The target is an antifungal protein from Fusarium. Its binding site is an exposed β-strand near the C-terminus, flanked by loops rich in lysine, arginine and histidine.

Target sequence: MHFAAVLTAATALAMGASADANADASPEPHSKPGPYESVISARIWGSRDCGGHGNALNYGELTLRGIDNNECHKFEHKIKSVHQYSHADHCKLVLYHDDRCKHGKHIKDGQCRETLRRFRSYRVECK

Starting design, an 81-residue minibinder: MPKKKTFHITMNFVYDLGEGERLSREVKYPALIDVNNLEEDLKEVLKMAEKLKKKYKEESKKQFGLDEVKLLRVKIILKEV

Predicted starting complex, target first:
């Protein structure tokens, strides 16, 4: 077991931090994402169902990076649904109905969150 | 000699979280289906749908801290490839 896990050390040699770095023992501190590292990829829509009824009101991809961490951002359009594709480790996207990131709930990869109201703000939170 | 063909099964589940909020999830997977024997061949598809329905209900309750979520819609699409 001990060296079988070290197999990953050889692969982590060149790509160190990218190899999950969990070849060690106790709880490990994780590094925060770099300022330009992509931490969230999602698509945002002015209609519900994340495009299930066509491509109308497709407002494009929402790509957030490390520099966006804990920064409250307002949506520029009336957003009714968000589909999240990916997230960086220890990061989550939170969607808000208010425009000041006060009370929100997160979304996970593969989910489409829809609302009859509107999403007004968003924030990525990386711990 | 049943004539099974490959279909791509798409299942979309939509849950009502209350207060005008919804959550949906989609899965896609291949299955062998004989269109002349649907009663039998769809049993496994429906069994998978029931399994995922229960799984996604519990996951949604946990994720949002809800005592109950309601399934609004299941869409199952079979597309021959």
């Amino acid at each position: 077991m001990h060296f079988a896990a070290v197999l990953t050390a050889a692969t982590a040699l060149a790509m160190g931090a990218s190899a999950d770095a969990n070849a060690d023992a106790s709880p490990e501190p994780h590094s925060k994402p770099g300022p330009y590292e992509s931490v969230i990829s999602a698509r945002i829509w002015g209609s519900r169902d994340c495009g299930g009824h066509g491509n109308a009101l497709n407002y494009g991809e929402l790509t957030l990076r490390g520099i966006d961490n804990n920064e409250c951002h307002k949506f520029e359009h009336k957003i009714k649904s968000v589909h999240q594709y990916s997230h960086a480790d220890h990061c989550k996207l939170v969607l808000y109905h208010d425009d000041r990131c006060k009370h929100g709930k997160h979304i996970k990869d593969g989910q489409c969150r829809e609302t009859l109201r509107r999403f007004r703000s968003y924030r990525v939170e990386c711990k | 000699m049943p004539k099974k063909k490959t279909f791509h099964i798409t299942m979309n589940f939509v849950y009502d979280l209350g207060e005008g909020e919804r959550l949906s999830r989609e899965v896609k997977y291949p299955a062998l289906i004989d269109v002349n024997n649907l009663e039998e061949d769809l049993k496994e598809v429906l069994k998978m749908a029931e399994k995922l329905k229960k799984k996604y209900k519990e996951e949604s309750k946990k994720q949002f801290g809800l005592d109950e979520v309601k399934l609004l819609r299941v869409k199952i699409i079979l597309k021959e490839v």

All structures and outcomes here are computed, with each design judged on its predicted interface and none tested in an assay.

The binder's second strand and the loop before it run along the target strand, with backbone hydrogen bonds from G20, R22 and S24 to target L116, E114 and C112, respectively. Binder E21 reaches toward target arginines, while Q63 and F64 on the binder's helix rest against the neighboring loop. Each design mutates the parent sequence, meaning the best one so far.

The first design is R22W. Binder R22 lies against target E114, close to the like charge of target R48. The variant is predicted to lose affinity. The tryptophan keeps the backbone bond and touches target R48, E114 and L116, but the pose shifts. A bulky ring may suit this spot less than a flexible, positive side chain beside the acidic E114.

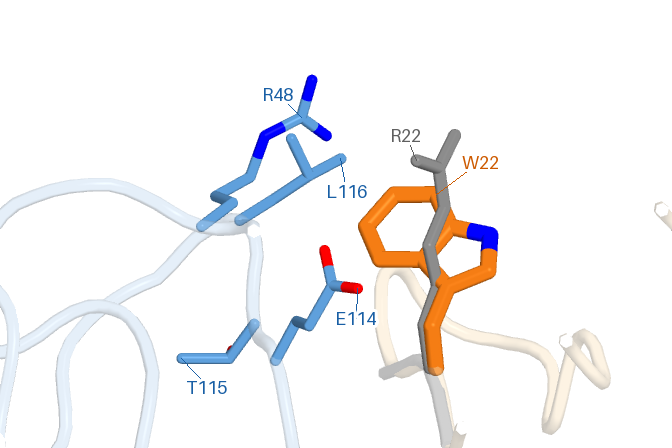
R22W beside target R48, E114, T115 and L116, with the old side chain gray, the new one orange and target residues blue. Only one of the repeated predictions is pictured each time, with dashes for its possible hydrogen bonds; the text counts only contacts that most of the models share.

The next design pairs R22E, at the same position, with Q63E. Binder Q63 leans on target H106 and K108 and hydrogen-bonds to target Q111. The pair is expected to leave the binder far less able to bind. No reliable pose emerges, which suggests that a basic site does not welcome acids everywhere, though neither mutation can be blamed alone.

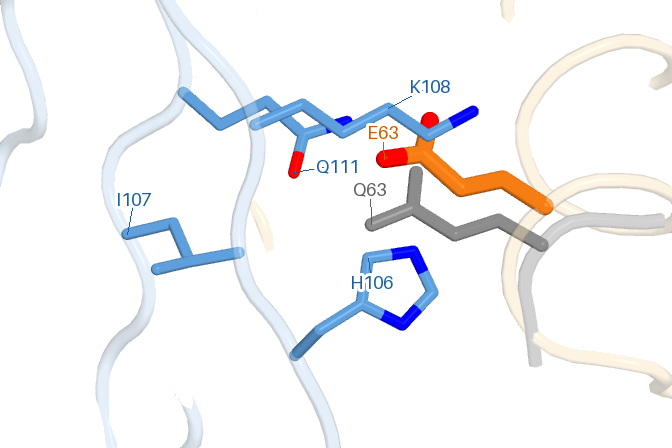
Q63E laid onto the parent's pose, near target H106, I107, K108 and Q111.

L23Y and S24K replace a leucine that touches target Q111 and a serine whose backbone pairs with target C112. By prediction, this binder should bind far less avidly than the parent sequence. Its placement is uncertain, so crowding of the paired strands by larger side chains is only a possible reason.

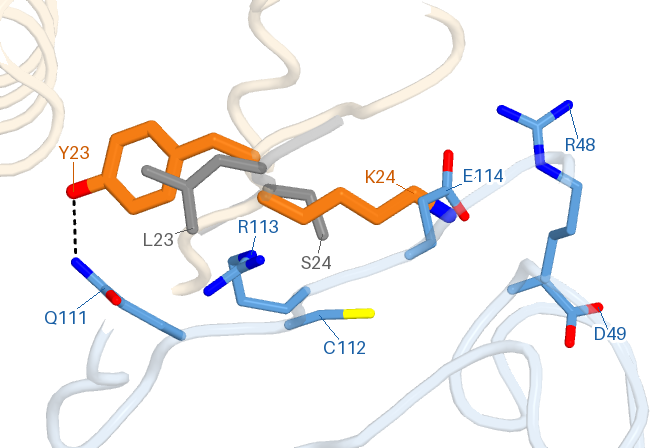
L23Y and S24K with target R48, D49 and Q111 through E114.

G20N alters the loop glycine whose backbone bonds to target L116. With it, the modelled binder appears to bind less tightly. The asparagine keeps that bond, packs against L116 and adds a hydrogen bond with target T115, while binder L23 meets target R113 in a shifted pose. The added contacts do not explain the loss; perhaps the loop benefits from glycine's backbone freedom.

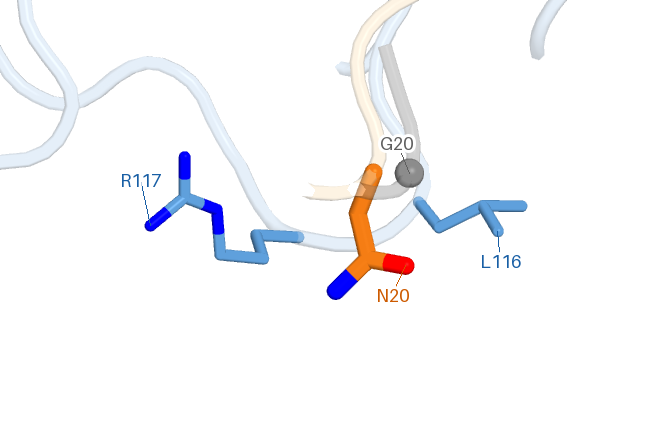
G20N next to target L116 and R117.

L23K puts a charge where leucine rests on target Q111. The variant is predicted to lose much of its affinity. It has no dependable pose, plausibly because lysine gives up nonpolar packing and brings a positive charge near target K108 and R113.

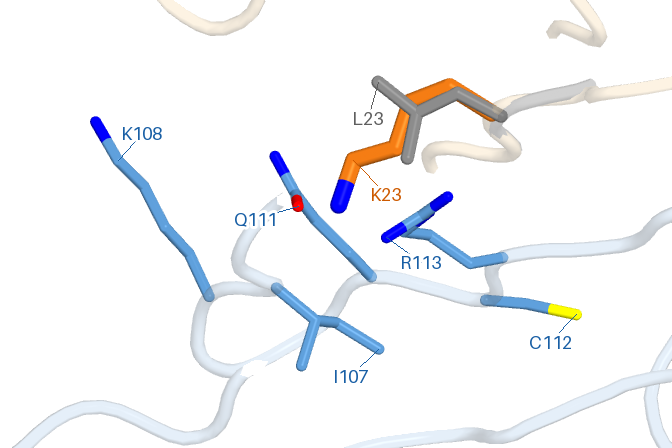
L23K laid onto the parent's pose, among target I107, K108, Q111, C112 and R113.

K54P, in the helix, and R73S, in the third strand, change residues with no steady target contact. The binder is expected to remain about as able to bind. The pose shifts and binder S73 grazes target A4. Proline usually disrupts helices, yet the pair shows no clear net cost here, and the parent sequence is retained.

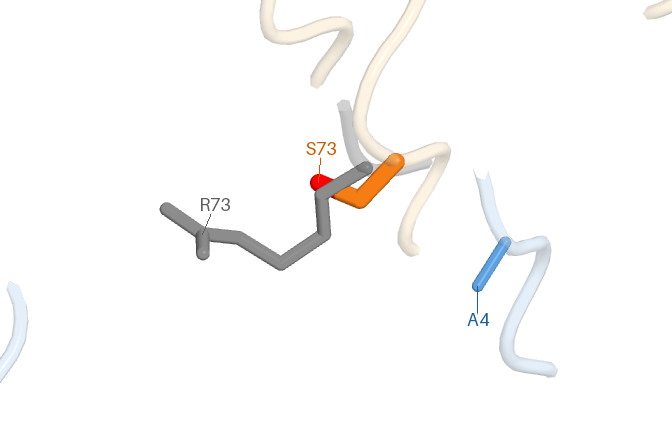
R73S near target A4, with the parent laid onto the new pose.

R22T and L23N replace the side chains lying against target E114 and Q111. This binder should, as computed, bind much less avidly. It cannot be placed with confidence, and the short polar replacements may cover the target strand too poorly.

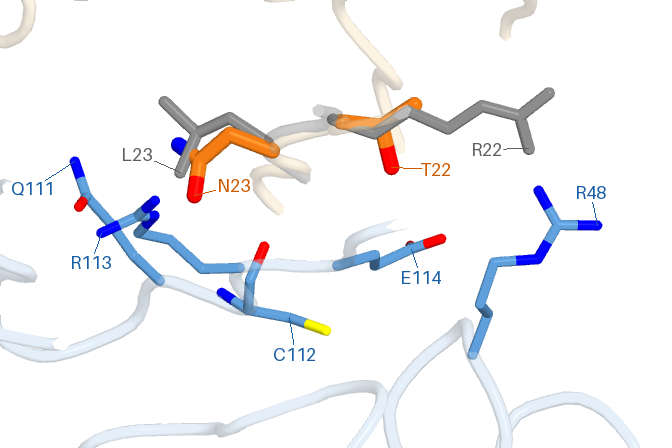
R22T and L23N laid onto the parent's pose, by target R48 and Q111 through E114.

R22V and S24A change the residues paired with target E114 and C112. With both, the binder appears to bind far less tightly in the prediction. No trustworthy pose results. Valine and alanine can still make backbone hydrogen bonds, so the side chain probably matters at one or both positions.

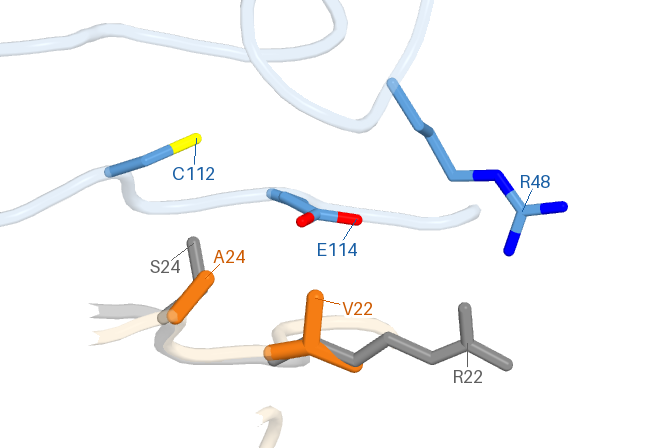
R22V and S24A laid onto the parent's pose, by target R48, C112 and E114.

L23V shortens the side chain that sits on target Q111. The variant is predicted to keep roughly the parent's affinity and is not carried forward. Valine touches target Q111 and R113. Set against tyrosine, lysine and asparagine, it suggests that a modest aliphatic side chain fits here.

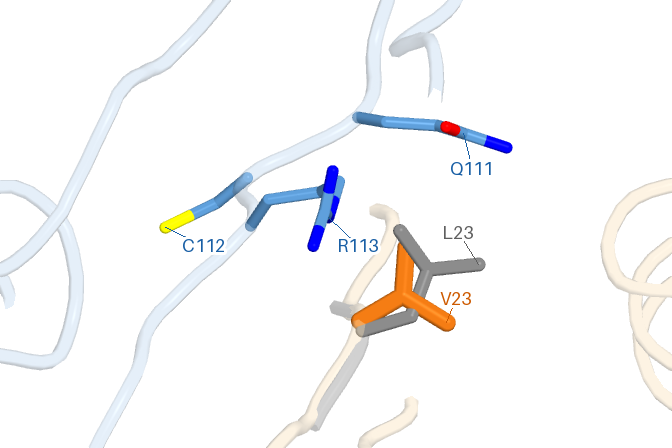
L23V with target Q111, C112 and R113, the parent laid onto the new pose.

S24T comes with R25N. Binder S24 pairs with target C112, while R25 only brushes target G110 and Q111. The two mutations are expected to leave the binder better able to bind, and both enter the parent sequence. In a shifted pose, T24 keeps the backbone bond, N25 hydrogen-bonds to target Q111, and binder E26 gains a backbone bond to target G110, extending the pairing. Threonine's preference for strands and the removal of a positive charge near a basic surface may both help, but their shares cannot be separated.

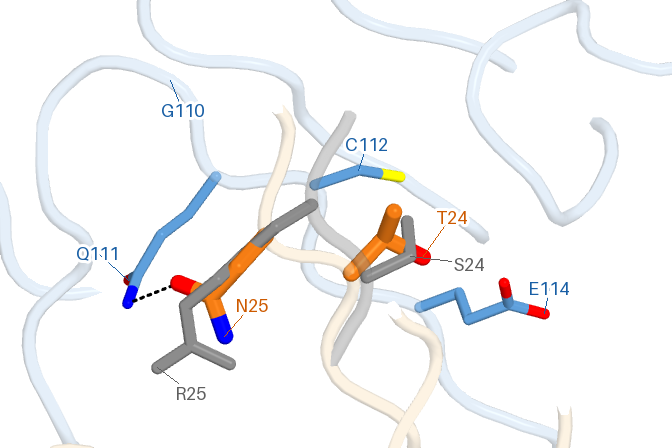
S24T and R25N opposite target G110, Q111, C112 and E114.

L71F enlarges a third-strand residue that has no regular contact with the target. According to the prediction, this binder should bind more avidly, and L71F joins S24T and R25N in the parent sequence. The pose shifts, but F71 makes no steady contact either, so the contacts leave the gain unexplained. The ring might act through packing within the binder.

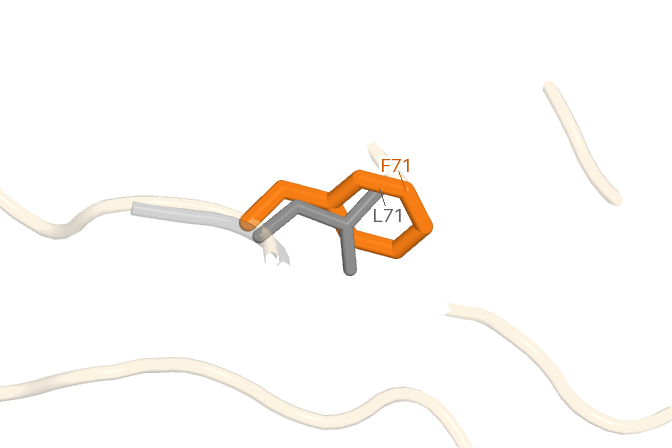
L71F, with no target residue close enough to draw.

K4L changes a binder loop residue that does not engage the target. With it, the modelled binder appears to bind about as tightly. Leucine also stays out of the interface, which probably explains the indifference, and it is not kept.

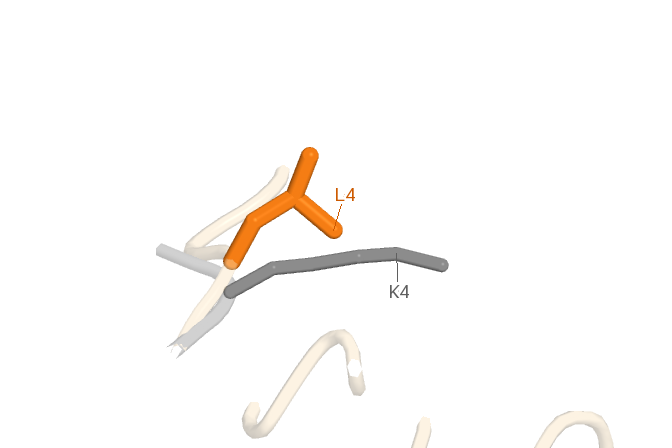
K4L, with no target residue in range.

Y29G removes a second-strand ring that lacks any lasting target contact. The variant is predicted to keep about the same affinity and is set aside. The pose shifts, bringing binder E44 and V45 against target F3, away from the main site and with no evident net benefit.

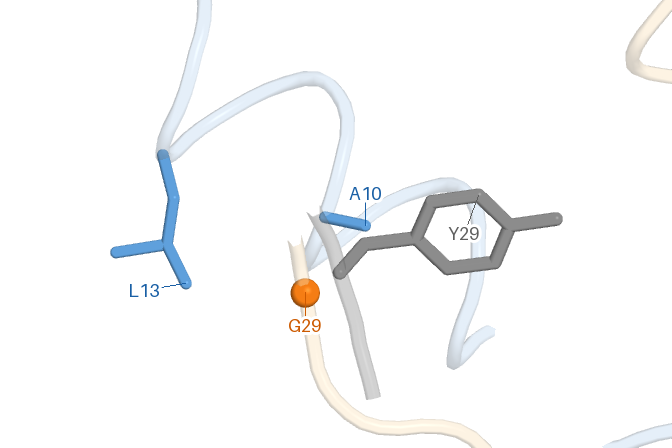
Y29G with target A10 and L13, the parent laid onto the new pose.

R73S now comes alone, again replacing an arginine outside the interface. It is expected to leave the binder about as able to bind, so the parent sequence stands. The pose moves but serine finds no steady partner, suggesting that this position contributes little.

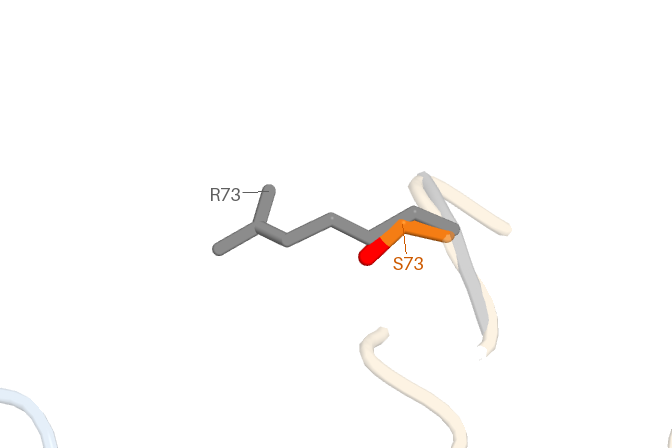
R73S, with no target residue near enough to show.

E19G is combined with F64W. Binder E19 grazes target R117, while F64 packs against target K105 and R113 and has a backbone hydrogen bond to K105. As modelled, this binder should bind far less avidly than the parent sequence. W64 keeps the packing partners but loses the hydrogen bond, and binder L23 reaches target R113 as the pose shifts. The larger ring may displace the helix, or trading an acid for glycine may loosen the loop and weaken its attraction to the site.

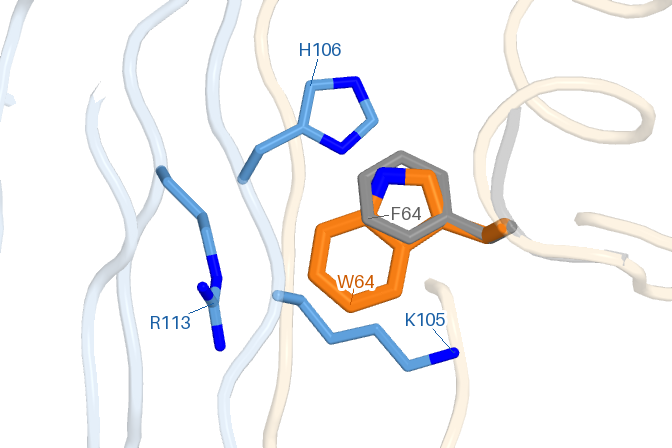
F64W beside target K105, H106 and R113, the parent laid onto the new pose.

E21F replaces a glutamate that hydrogen-bonds to target H97 and T115, lies against T115 and forms a salt bridge with target R117. With it, the binder appears in the prediction to bind much less tightly. No convincing pose remains, probably because phenylalanine cannot supply those polar bonds.

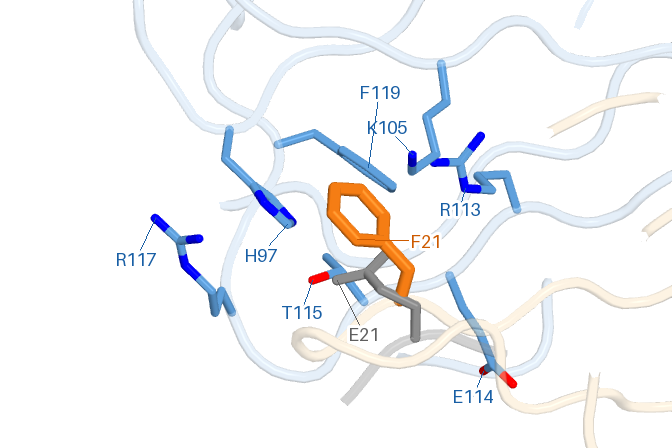
E21F among target H97, K105, R113, E114, T115, R117 and F119.

The best design overall carries S24T, R25N and L71F. Its interface is confidently modelled, and it is predicted to bind far better than the starting design.

Final sequence: MPKKKTFHITMNFVYDLGEGERLTNEVKYPALIDVNNLEEDLKEVLKMAEKLKKKYKEESKKQFGLDEVKFLRVKIILKEV

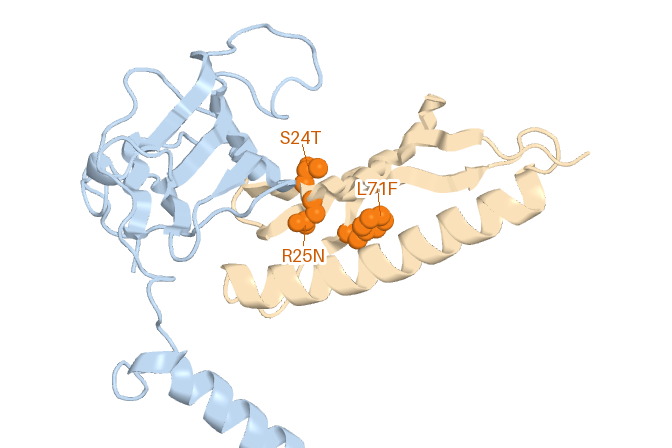
The final complex, with the target pale blue, the binder pale orange and the side chains changed by S24T, R25N and L71F as orange spheres.

For this target, the predictions favor a binder that pairs backbone to backbone along the exposed strand, through binder positions 20, 22, 24 and 26 opposite target L116, E114, C112 and G110. They prefer glycine at 20, glutamate at 21 to engage target H97, T115 and R117, arginine at 22 despite nearby target R48, and leucine or valine at 23. Threonine at 24 and asparagine at 25 are favored as a pair, and phenylalanine at 71 seems to help indirectly. Binder Q63 and F64 cover the target loop from K105 to K108 and look worth keeping, although each is varied only alongside another mutation. The predictions argue against aromatic rings at 21 or 22, a positive charge at 23, and assuming that more contacts or more acidic residues will improve binding to this basic surface.